The target is NADH dehydrogenase subunit E from Roseobacteraceae, or possibly one domain of it. Its site combines an acidic helical stretch with a second helix and the loop that follows.

Target sequence: MKRMMAAASAGLVLTLGACIAPPEGVNPEDVQEYKLAAASIGCEMATEADFQPVELQAGLTREQSTGITSYLLSKGEAERLPGGGVKLTTGACS

The binder is an antibody Fv, starting from: VH: QITLKESGPTLVKPTQTLTLTCTFSGFPRLNERMAMSWIRQPPGKALEWLASIDYKDEKYYNPSLKSRLTVTKDTSKNQVVLTMTNMDPVDTATYYCARLTRNIPDHWGQGTLVTVSS VL: DIQMTQSPSSLSTSVGDRVTITCRASQDIDDDLAWYQQKPGKAPKLLIYDADKFGSGVASRFSGSGSGTDFTFTISSLQPEDVATYFCQQTEEYPLTFGQGTKLEIK

The predicted pose of the binder on its target:
């Protein structure tokens, strides 16, 4: 995951441990498309097979999809499922 | 929800020009892996791809029909327009608008039957 | 142009049976092959893409396999709602081309 960097200036540099940025090569519209695709299949991606149509519909590579999943998890807009998948909890999925 | 809707005449005479409009909604943009496409199906026959237009307005045509086809896109109106000249009774088909991702039509309109008859 | 040859052209079988449909491409298309279900009067629905990956909302009884020129579509246990025509499509290159279809019925 690419960390969001605050603009560096003289003095205190912000620690980016909790600062989260969208994945490299991902536009806000890509995140929106990912969310729409997830909602279209019921908001839960429990298995690999569930991620496939989301990635297809959103026009994303696996790397981009994984990055968006991590980004949404870190923002509290998605949750881990007990079996290892994720469930979105924002927008049409709230 | 992604929606695609074809509109235009359902009856044309031989030699006339067909113009079909696809109005689409429910997604934020076409990205670099996406295109809008026209695909037809004569009654009881296989699907035939006609034309695609991608996010940069690059256009792709079925070589067997290229001289008769024009596809354009107006992103501000969420529309894709197909023009097909010199219609013939063999062009009678259901015409579909589709959104392609990686050359895969993953979303289709309901289709519109166009009958070419005197 | 890449020709897609599908077999059989029609198939009649019983609920619960395993269904197998094949598609052959006239040249190597790697895994760039999709399968569609089409019911009368409806647009096709994507079931499988990239030979073996699932479309949206597709039941697990549907599957695909193959690469290169020979591809197989399988319904592990036929259900009444699976009565339809099934098509393959190569997604390797323009012009996009489709198989002629397999009409599936329940006897």
């Amino acid at each position: 995951m690419k960390r969001m960097m605050a603009a560096a200036s003289a003095g205190l540099v912000l620690t980016l441990g909790a600062c989260i940025a969208p994945p490299e090569g991902v536009n806000p519209e890509d995140v929106q498309e990912y969310k729409l695709a997830a909602a279209s299949i019921g908001c839960e991606m429990a298995t690999e097979a569930d991620f496939q149509p989301v990635e297809l519909q959103a026009g994303l590579t696996r790397e981009q999809s994984t990055g968006i999943t991590s980004y949404l998890l870190s923002k509290g807009e998605a949750e881990r499922l007990p079996g290892g998948g994720v469930k979105l909890t924002t927008g049409a999925c709230s | 929800q992604i929606t695609l809707k074809e509109s235009g005449p359902t009856l044309v005479k031989p030699t006339q020009t067909l113009t079909l409009t696809c109005t689409f909604s429910g997604f934020p943009r076409l990205n670099e892996r996406m295109a809008m496409s026209w695909i037809r199906q004569p009654p009881g026959k296989a699907l035939e791809w006609l034309a695609s237009i991608d996010y940069k307005d690059e256009k792709y045509y079925n070589p067997s029909l290229k001289s008769r086809l024009t596809v354009t896109k107006d992103t501000s109106k969420n529309q894709v327009v197909l023009t097909m000249t010199n219609m013939d009774p063999v062009d009678t088909a259901t015409y579909y608008c589709a959104r392609l991702t990686r050359n895969i039509p993953d979303h289709w309109g309901q289709g519109t039957l166009v009958t070419v008859s005197s | 142009d890449i020709q897609m040859t599908q077999s059989p052209s029609s198939l009649s079988t019983s609920v619960g049976d395993r269904v197998t449909i094949t598609c052959r491409a006239s040249q190597d298309i790697d895994d760039d092959l999709a399968w569609y279900q089409q019911k009368p009067g409806k647009a096709p629905k994507l079931l499988i893409y990239d030979a073996d990956k699932f479309g949206s909302g597709v039941a697990s009884r549907f599957s695909g396999s193959g690469s290169g020129t020979d591809f197989t579509f399988t319904i592990s246990s036929l259900q009444p709602e699976d009565v339809a025509t099934y098509f393959c499509q190569q997604t390797e290159e323009y012009p996009l081309t489709f198989g002629q279809g397999t009409k599936l019925e329940i006897k």

Target E29, D30 and E33 supply the negative charge, while target Q52 through G59 offer packing surfaces and accessible backbone. Binder residues are marked heavy or light, and numbering is sequential along each chain. All structures and binding outcomes here come from computed models and their scores, not from measurements. Each variant is compared with the template, the best design so far.

What do heavy R29N and M34Q do in CDR-H1?

Result: Predicted affinity rises, and this variant becomes the template. Heavy position 29 gives up a salt bridge with target D30 for a hydrogen bond to target E29. Heavy position 34 trades packing against target A58 for a hydrogen bond to the target Q57 backbone, which may suit a polar amide. Either edit could be responsible.

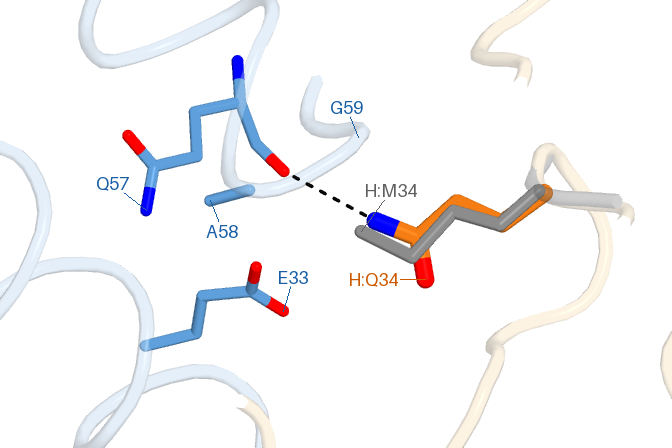
Heavy M34Q near target Q57 and A58, with the old side chain gray, the new one orange and target residues blue. Here and below, any dashes link polar atoms that lie close in one sampled model; some don't hold up in repeat predictions, and the text doesn't count them.

How does heavy R33Q in CDR-H1 fare with heavy D106V in CDR-H3?

Result: The modelled interface improves, and both edits carry forward. Heavy position 33 loses hydrogen bonds to target G59 and Q64 but still rests against the glycine. Heavy position 106 meets target L56 before and after, and valine is plausibly a better neighbour for leucine than a charged aspartate.

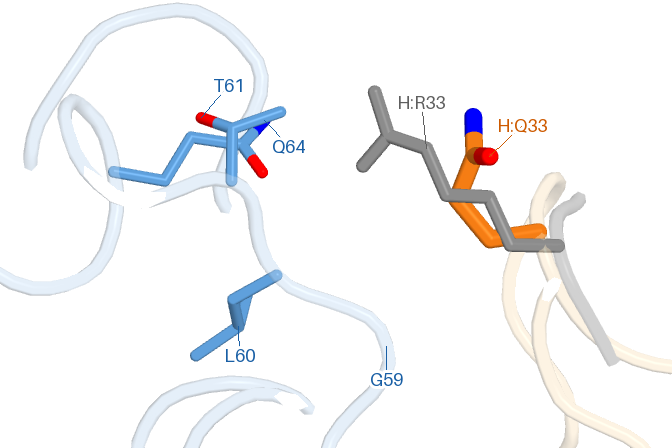
Heavy R33Q beside target G59 and Q64.

What about heavy E32S in CDR-H1 with light F54L in CDR-L2?

Result: The variant is a poorer predicted binder, so the template stays. Neither residue at heavy position 32 consistently reaches the target. The light F54 backbone hydrogen-bonds to target Q52, whereas leucine only grazes target P53.

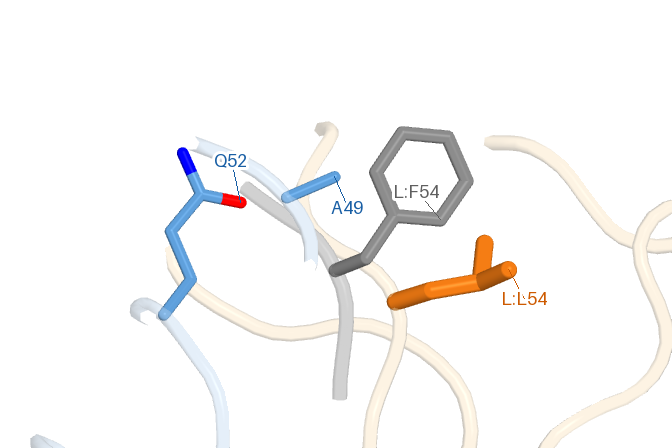
Light F54L near target A49 and Q52.

How does CDR-H3 respond to heavy T101H and R102M?

Result: Predicted affinity falls sharply. In the template, heavy T101 lies against target L56 and hydrogen-bonds to its backbone, while heavy R102 hardly reaches it. Histidine may be too bulky here, but the variant cannot be placed reliably, so its contacts are unknown.

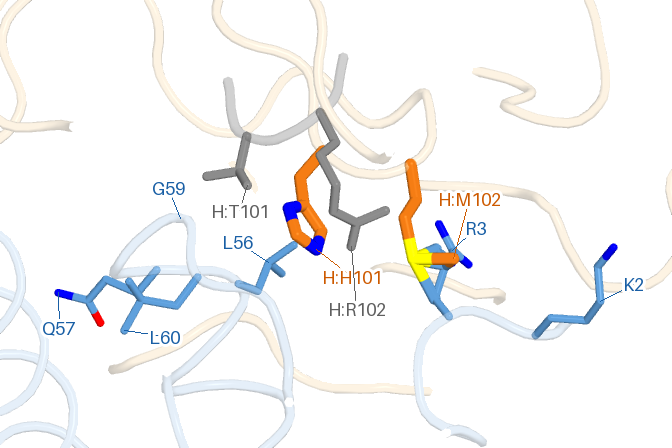
Heavy T101H and R102M with target L56, Q57 and G59.

What happens with heavy Q33M and, in CDR-H3, heavy R99Y?

Result: This variant is far inferior by the score and has no dependable binding geometry. The template's heavy Q33 touches target G59, and heavy R99 forms a salt bridge with target E33 and a hydrogen bond to the target Q57 backbone. Losing that positive charge is a likely cost.

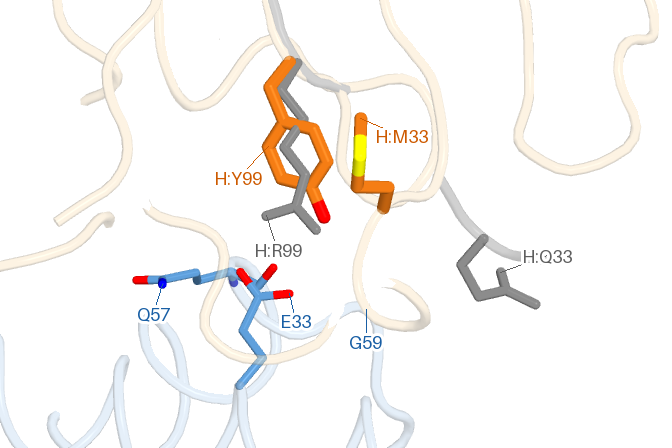
Heavy R99Y and Q33M laid onto the template's pose, near target E33, Q57 and G59.

And heavy Q34I with light K53Y in CDR-L2?

Result: The pair is expected to reduce affinity greatly, and no trustworthy complex emerges. Isoleucine's side chain cannot reproduce the hydrogen bond from heavy Q34 to target Q57. Tyrosine might also fit badly where the flexible light K53 meets target Q52.

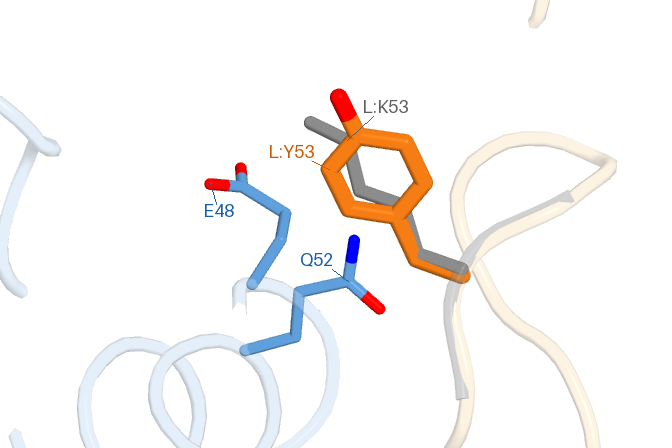
Light K53Y laid onto the template's pose, near target E48 and Q52.

What does light F54L do alone?

Result: Predicted affinity falls, so this edit is unfavorable even without heavy E32S. The hydrogen bond to target Q52 again disappears. Because that bond uses the binder's backbone, the phenylalanine ring probably helps indirectly, by positioning the loop.

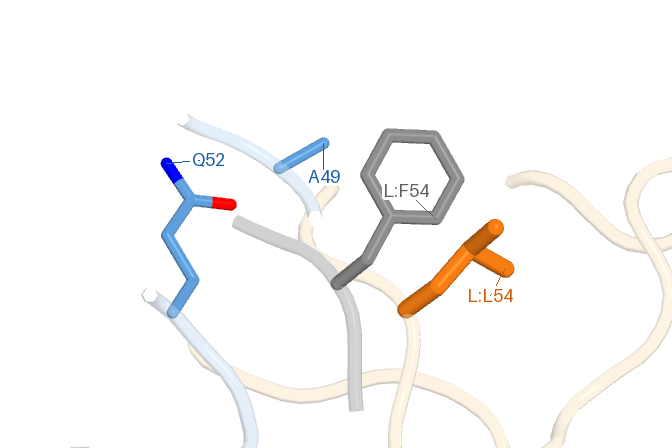
Light F54L with target A49 and Q52.

How do heavy N29I and the framework edit light Y49F compare with the template?

Result: The modelled interface deteriorates. Isoleucine loses heavy N29's hydrogen bond to target E29. Phenylalanine keeps light Y49's packing against target Q52 and L56 and adds target P53, but lacks the hydroxyl to bond with the target Q52 backbone. Either loss could matter.

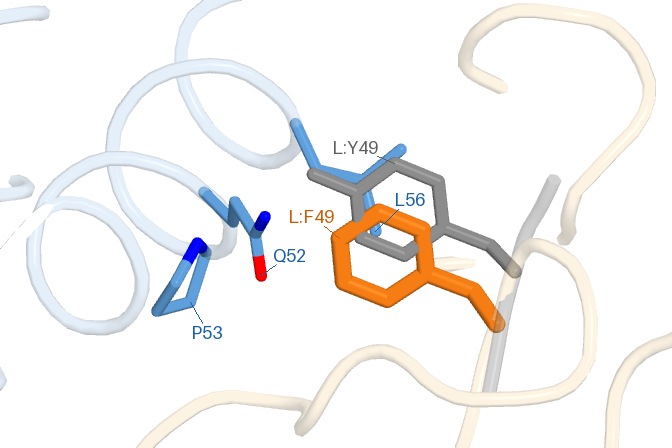
Light Y49F beside target Q52, P53 and L56.

What follows from heavy Q34D with light K53R?

Result: This is a much poorer predicted binder, with no reliable placement. Arginine preserves the charge next to target Q52. Aspartate, however, cannot donate glutamine's hydrogen bond to the target Q57 backbone and may be repelled by the acidic site, making it the likelier cause.

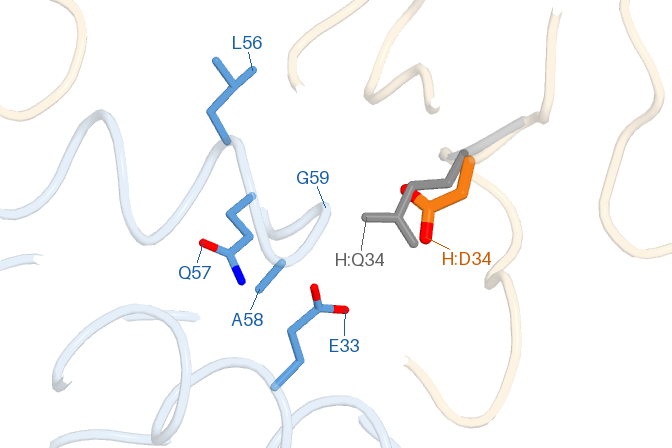
Heavy Q34D laid onto the template's pose, near target E33, Q57 and G59.

What if light Y49F comes with heavy F27L in CDR-H1?

Result: The variant is inferior by the score. Heavy position 27 only brushes target E33 either way, while light position 49 again keeps its packing and loses its bond to target Q52. The repetition suggests that the hydroxyl matters, though neither variant isolates it.

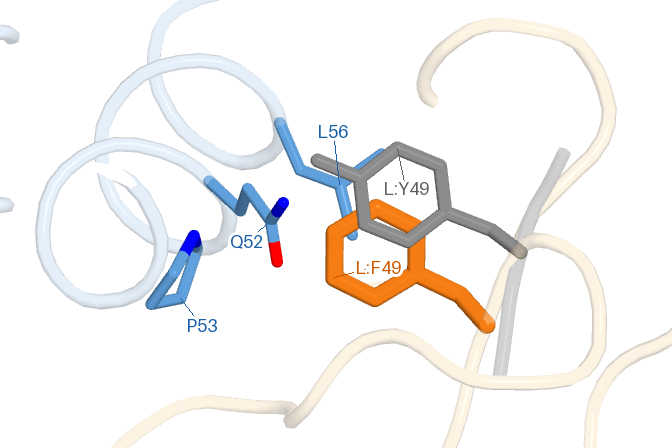
Light Y49F with target Q52, P53 and L56.

How does CDR-H1 take heavy F27K and N31E?

Result: Predicted affinity drops steeply, and the binder shifts on the target. The lysine gains a salt bridge with target D30. Meanwhile, heavy N31's hydrogen bonds to target D30 and the backbone of target A58 and G59 give way to glutamate contacts with target T61 and Q64. The new contacts apparently cannot compensate for the disturbed fit.

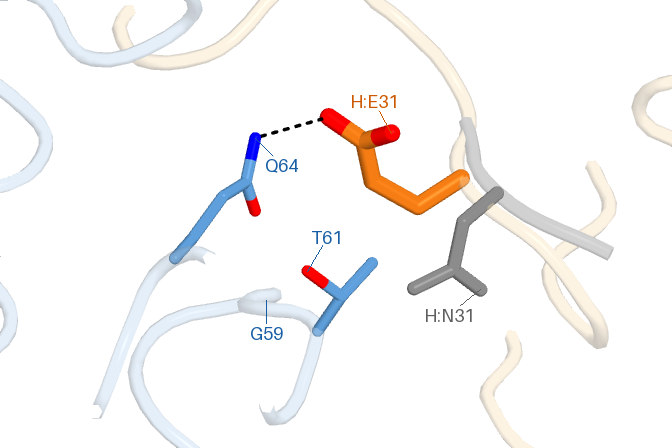
Heavy N31E near target G59, T61 and Q64, with the old binder laid onto the new pose.

What comes of heavy R99S with light Y49Q?

Result: The variant is far inferior by the score, and its geometry is too uncertain to read. The edits remove both the arginine that pairs with target E33 and the ring that covers target Q52 and L56, so the loss may be shared.

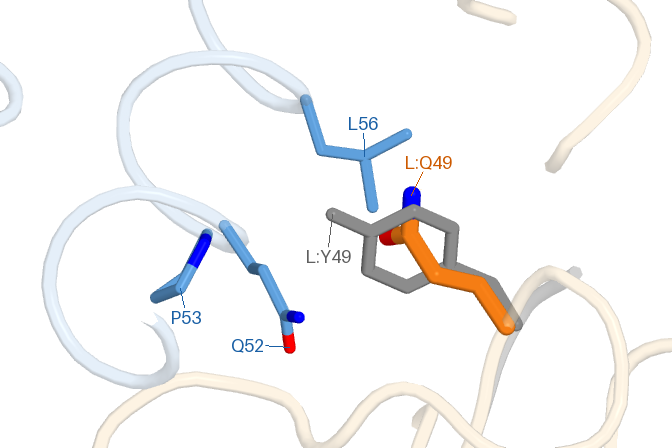
Light Y49Q laid onto the template's pose, near target Q52, P53 and L56.

How about light Y49H with light S56D in CDR-L2?

Result: These edits are expected to reduce affinity. Histidine retains contact with target L56 but loses tyrosine's packing and hydrogen bond at target Q52, perhaps because it is shorter. Light position 56 stays in marginal contact around target I41 and P53.

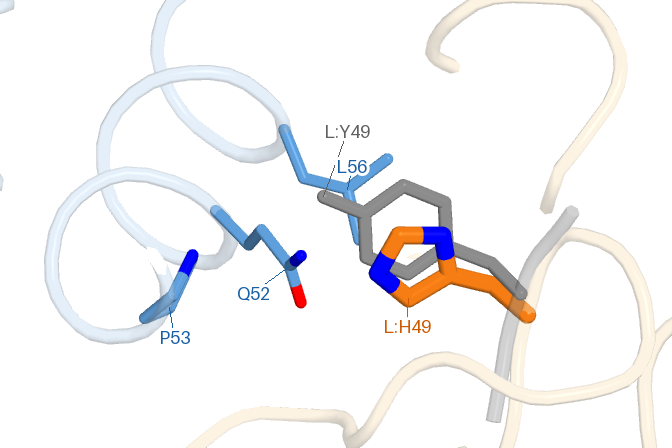
Light Y49H beside target Q52, P53 and L56.

What does heavy N29R do by itself?

Result: Predicted affinity rises, and arginine returns to the template. It replaces the hydrogen bond to target E29 with packing against target N27 and E29 and a salt bridge to target D30, a natural match for this acidic patch. That suggests heavy M34Q drove the first variant's gain, although other residues have since changed.

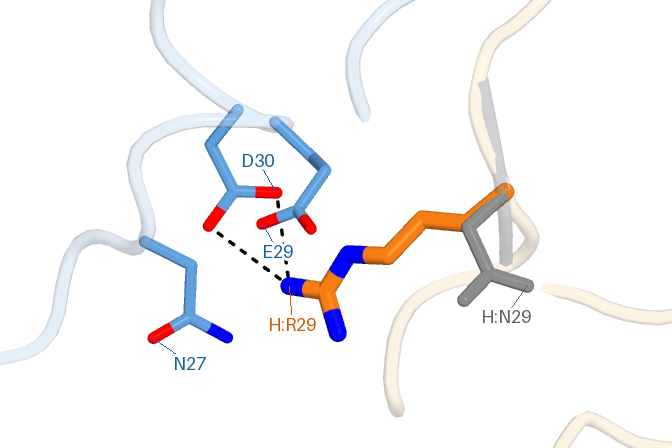
Heavy N29R near target N27, E29 and D30.

What is the effect of light G55D in CDR-L2?

Result: The modelled interface deteriorates. Glycine only skims target P53, while aspartate hydrogen-bonds to target Q57. However, light F54 loses its bond to target Q52, and heavy I2 loses contact with target Q57. These losses, or the cost of partly burying a charge, may outweigh the new bond.

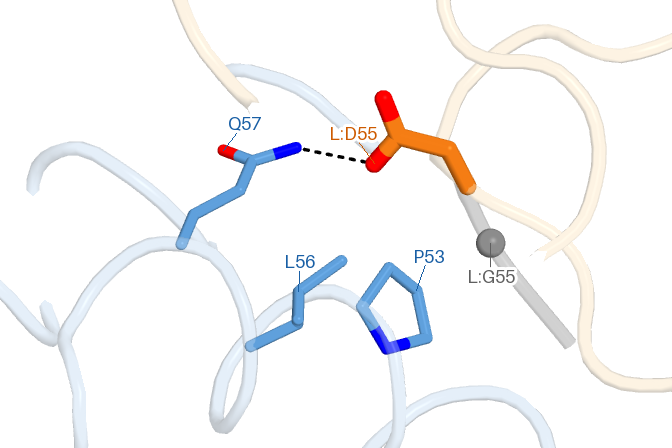
Light G55D beside target P53, L56 and Q57.

What about heavy Q33S with light G55F?

Result: The variant is a better predicted binder, and both edits are kept. Heavy position 33 scarcely meets target G59 before or after. Phenylalanine covers target P53, L56 and Q57, plausibly filling space that glycine left empty. Heavy R29 also gains a salt bridge with target E33 and a bond to the target A58 backbone, so either edit may contribute.

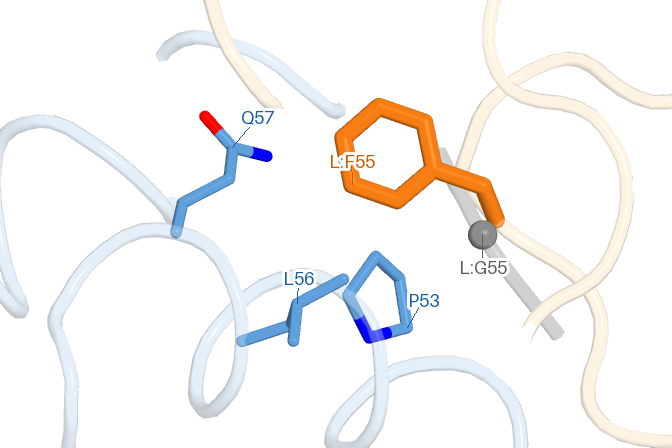
Light G55F beside target P53, L56 and Q57.

This variant is the best overall and far superior to the start by the score. Its net edits are heavy R33S, M34Q and D106V, and light G55F.

Final sequence: VH: QITLKESGPTLVKPTQTLTLTCTFSGFPRLNESQAMSWIRQPPGKALEWLASIDYKDEKYYNPSLKSRLTVTKDTSKNQVVLTMTNMDPVDTATYYCARLTRNIPVHWGQGTLVTVSS VL: DIQMTQSPSSLSTSVGDRVTITCRASQDIDDDLAWYQQKPGKAPKLLIYDADKFFSGVASRFSGSGSGTDFTFTISSLQPEDVATYFCQQTEEYPLTFGQGTKLEIK

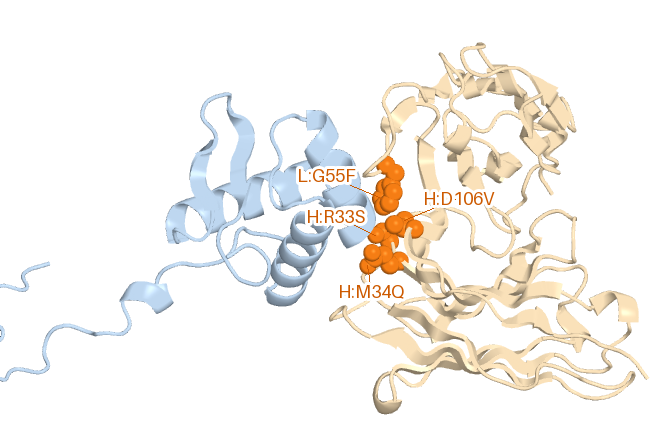
The final complex, with the target pale blue, the binder pale orange and side chains that differ from the start as orange spheres.

Against this target, the predictions favor positive charge facing the acidic helix: heavy R29 pairs with target D30 and E33, and heavy R99 with target E33. They also favor neutral polar side chains along the accessible backbone, with heavy T101, Q34 and N31 bonding to target L56, Q57 and G59, respectively.

Around target L56, the preferred side chains are aromatic or nonpolar. Heavy V106, light F55 and light Y49 pack there, and the tyrosine also bonds to the target Q52 backbone.

The clearest edits to avoid are light F54L and G55D, each of which lowers predicted affinity alone. Replacing heavy N31, Q34, R99 or T101, or light Y49 or K53, also looks unfavorable, although that evidence comes only from paired edits.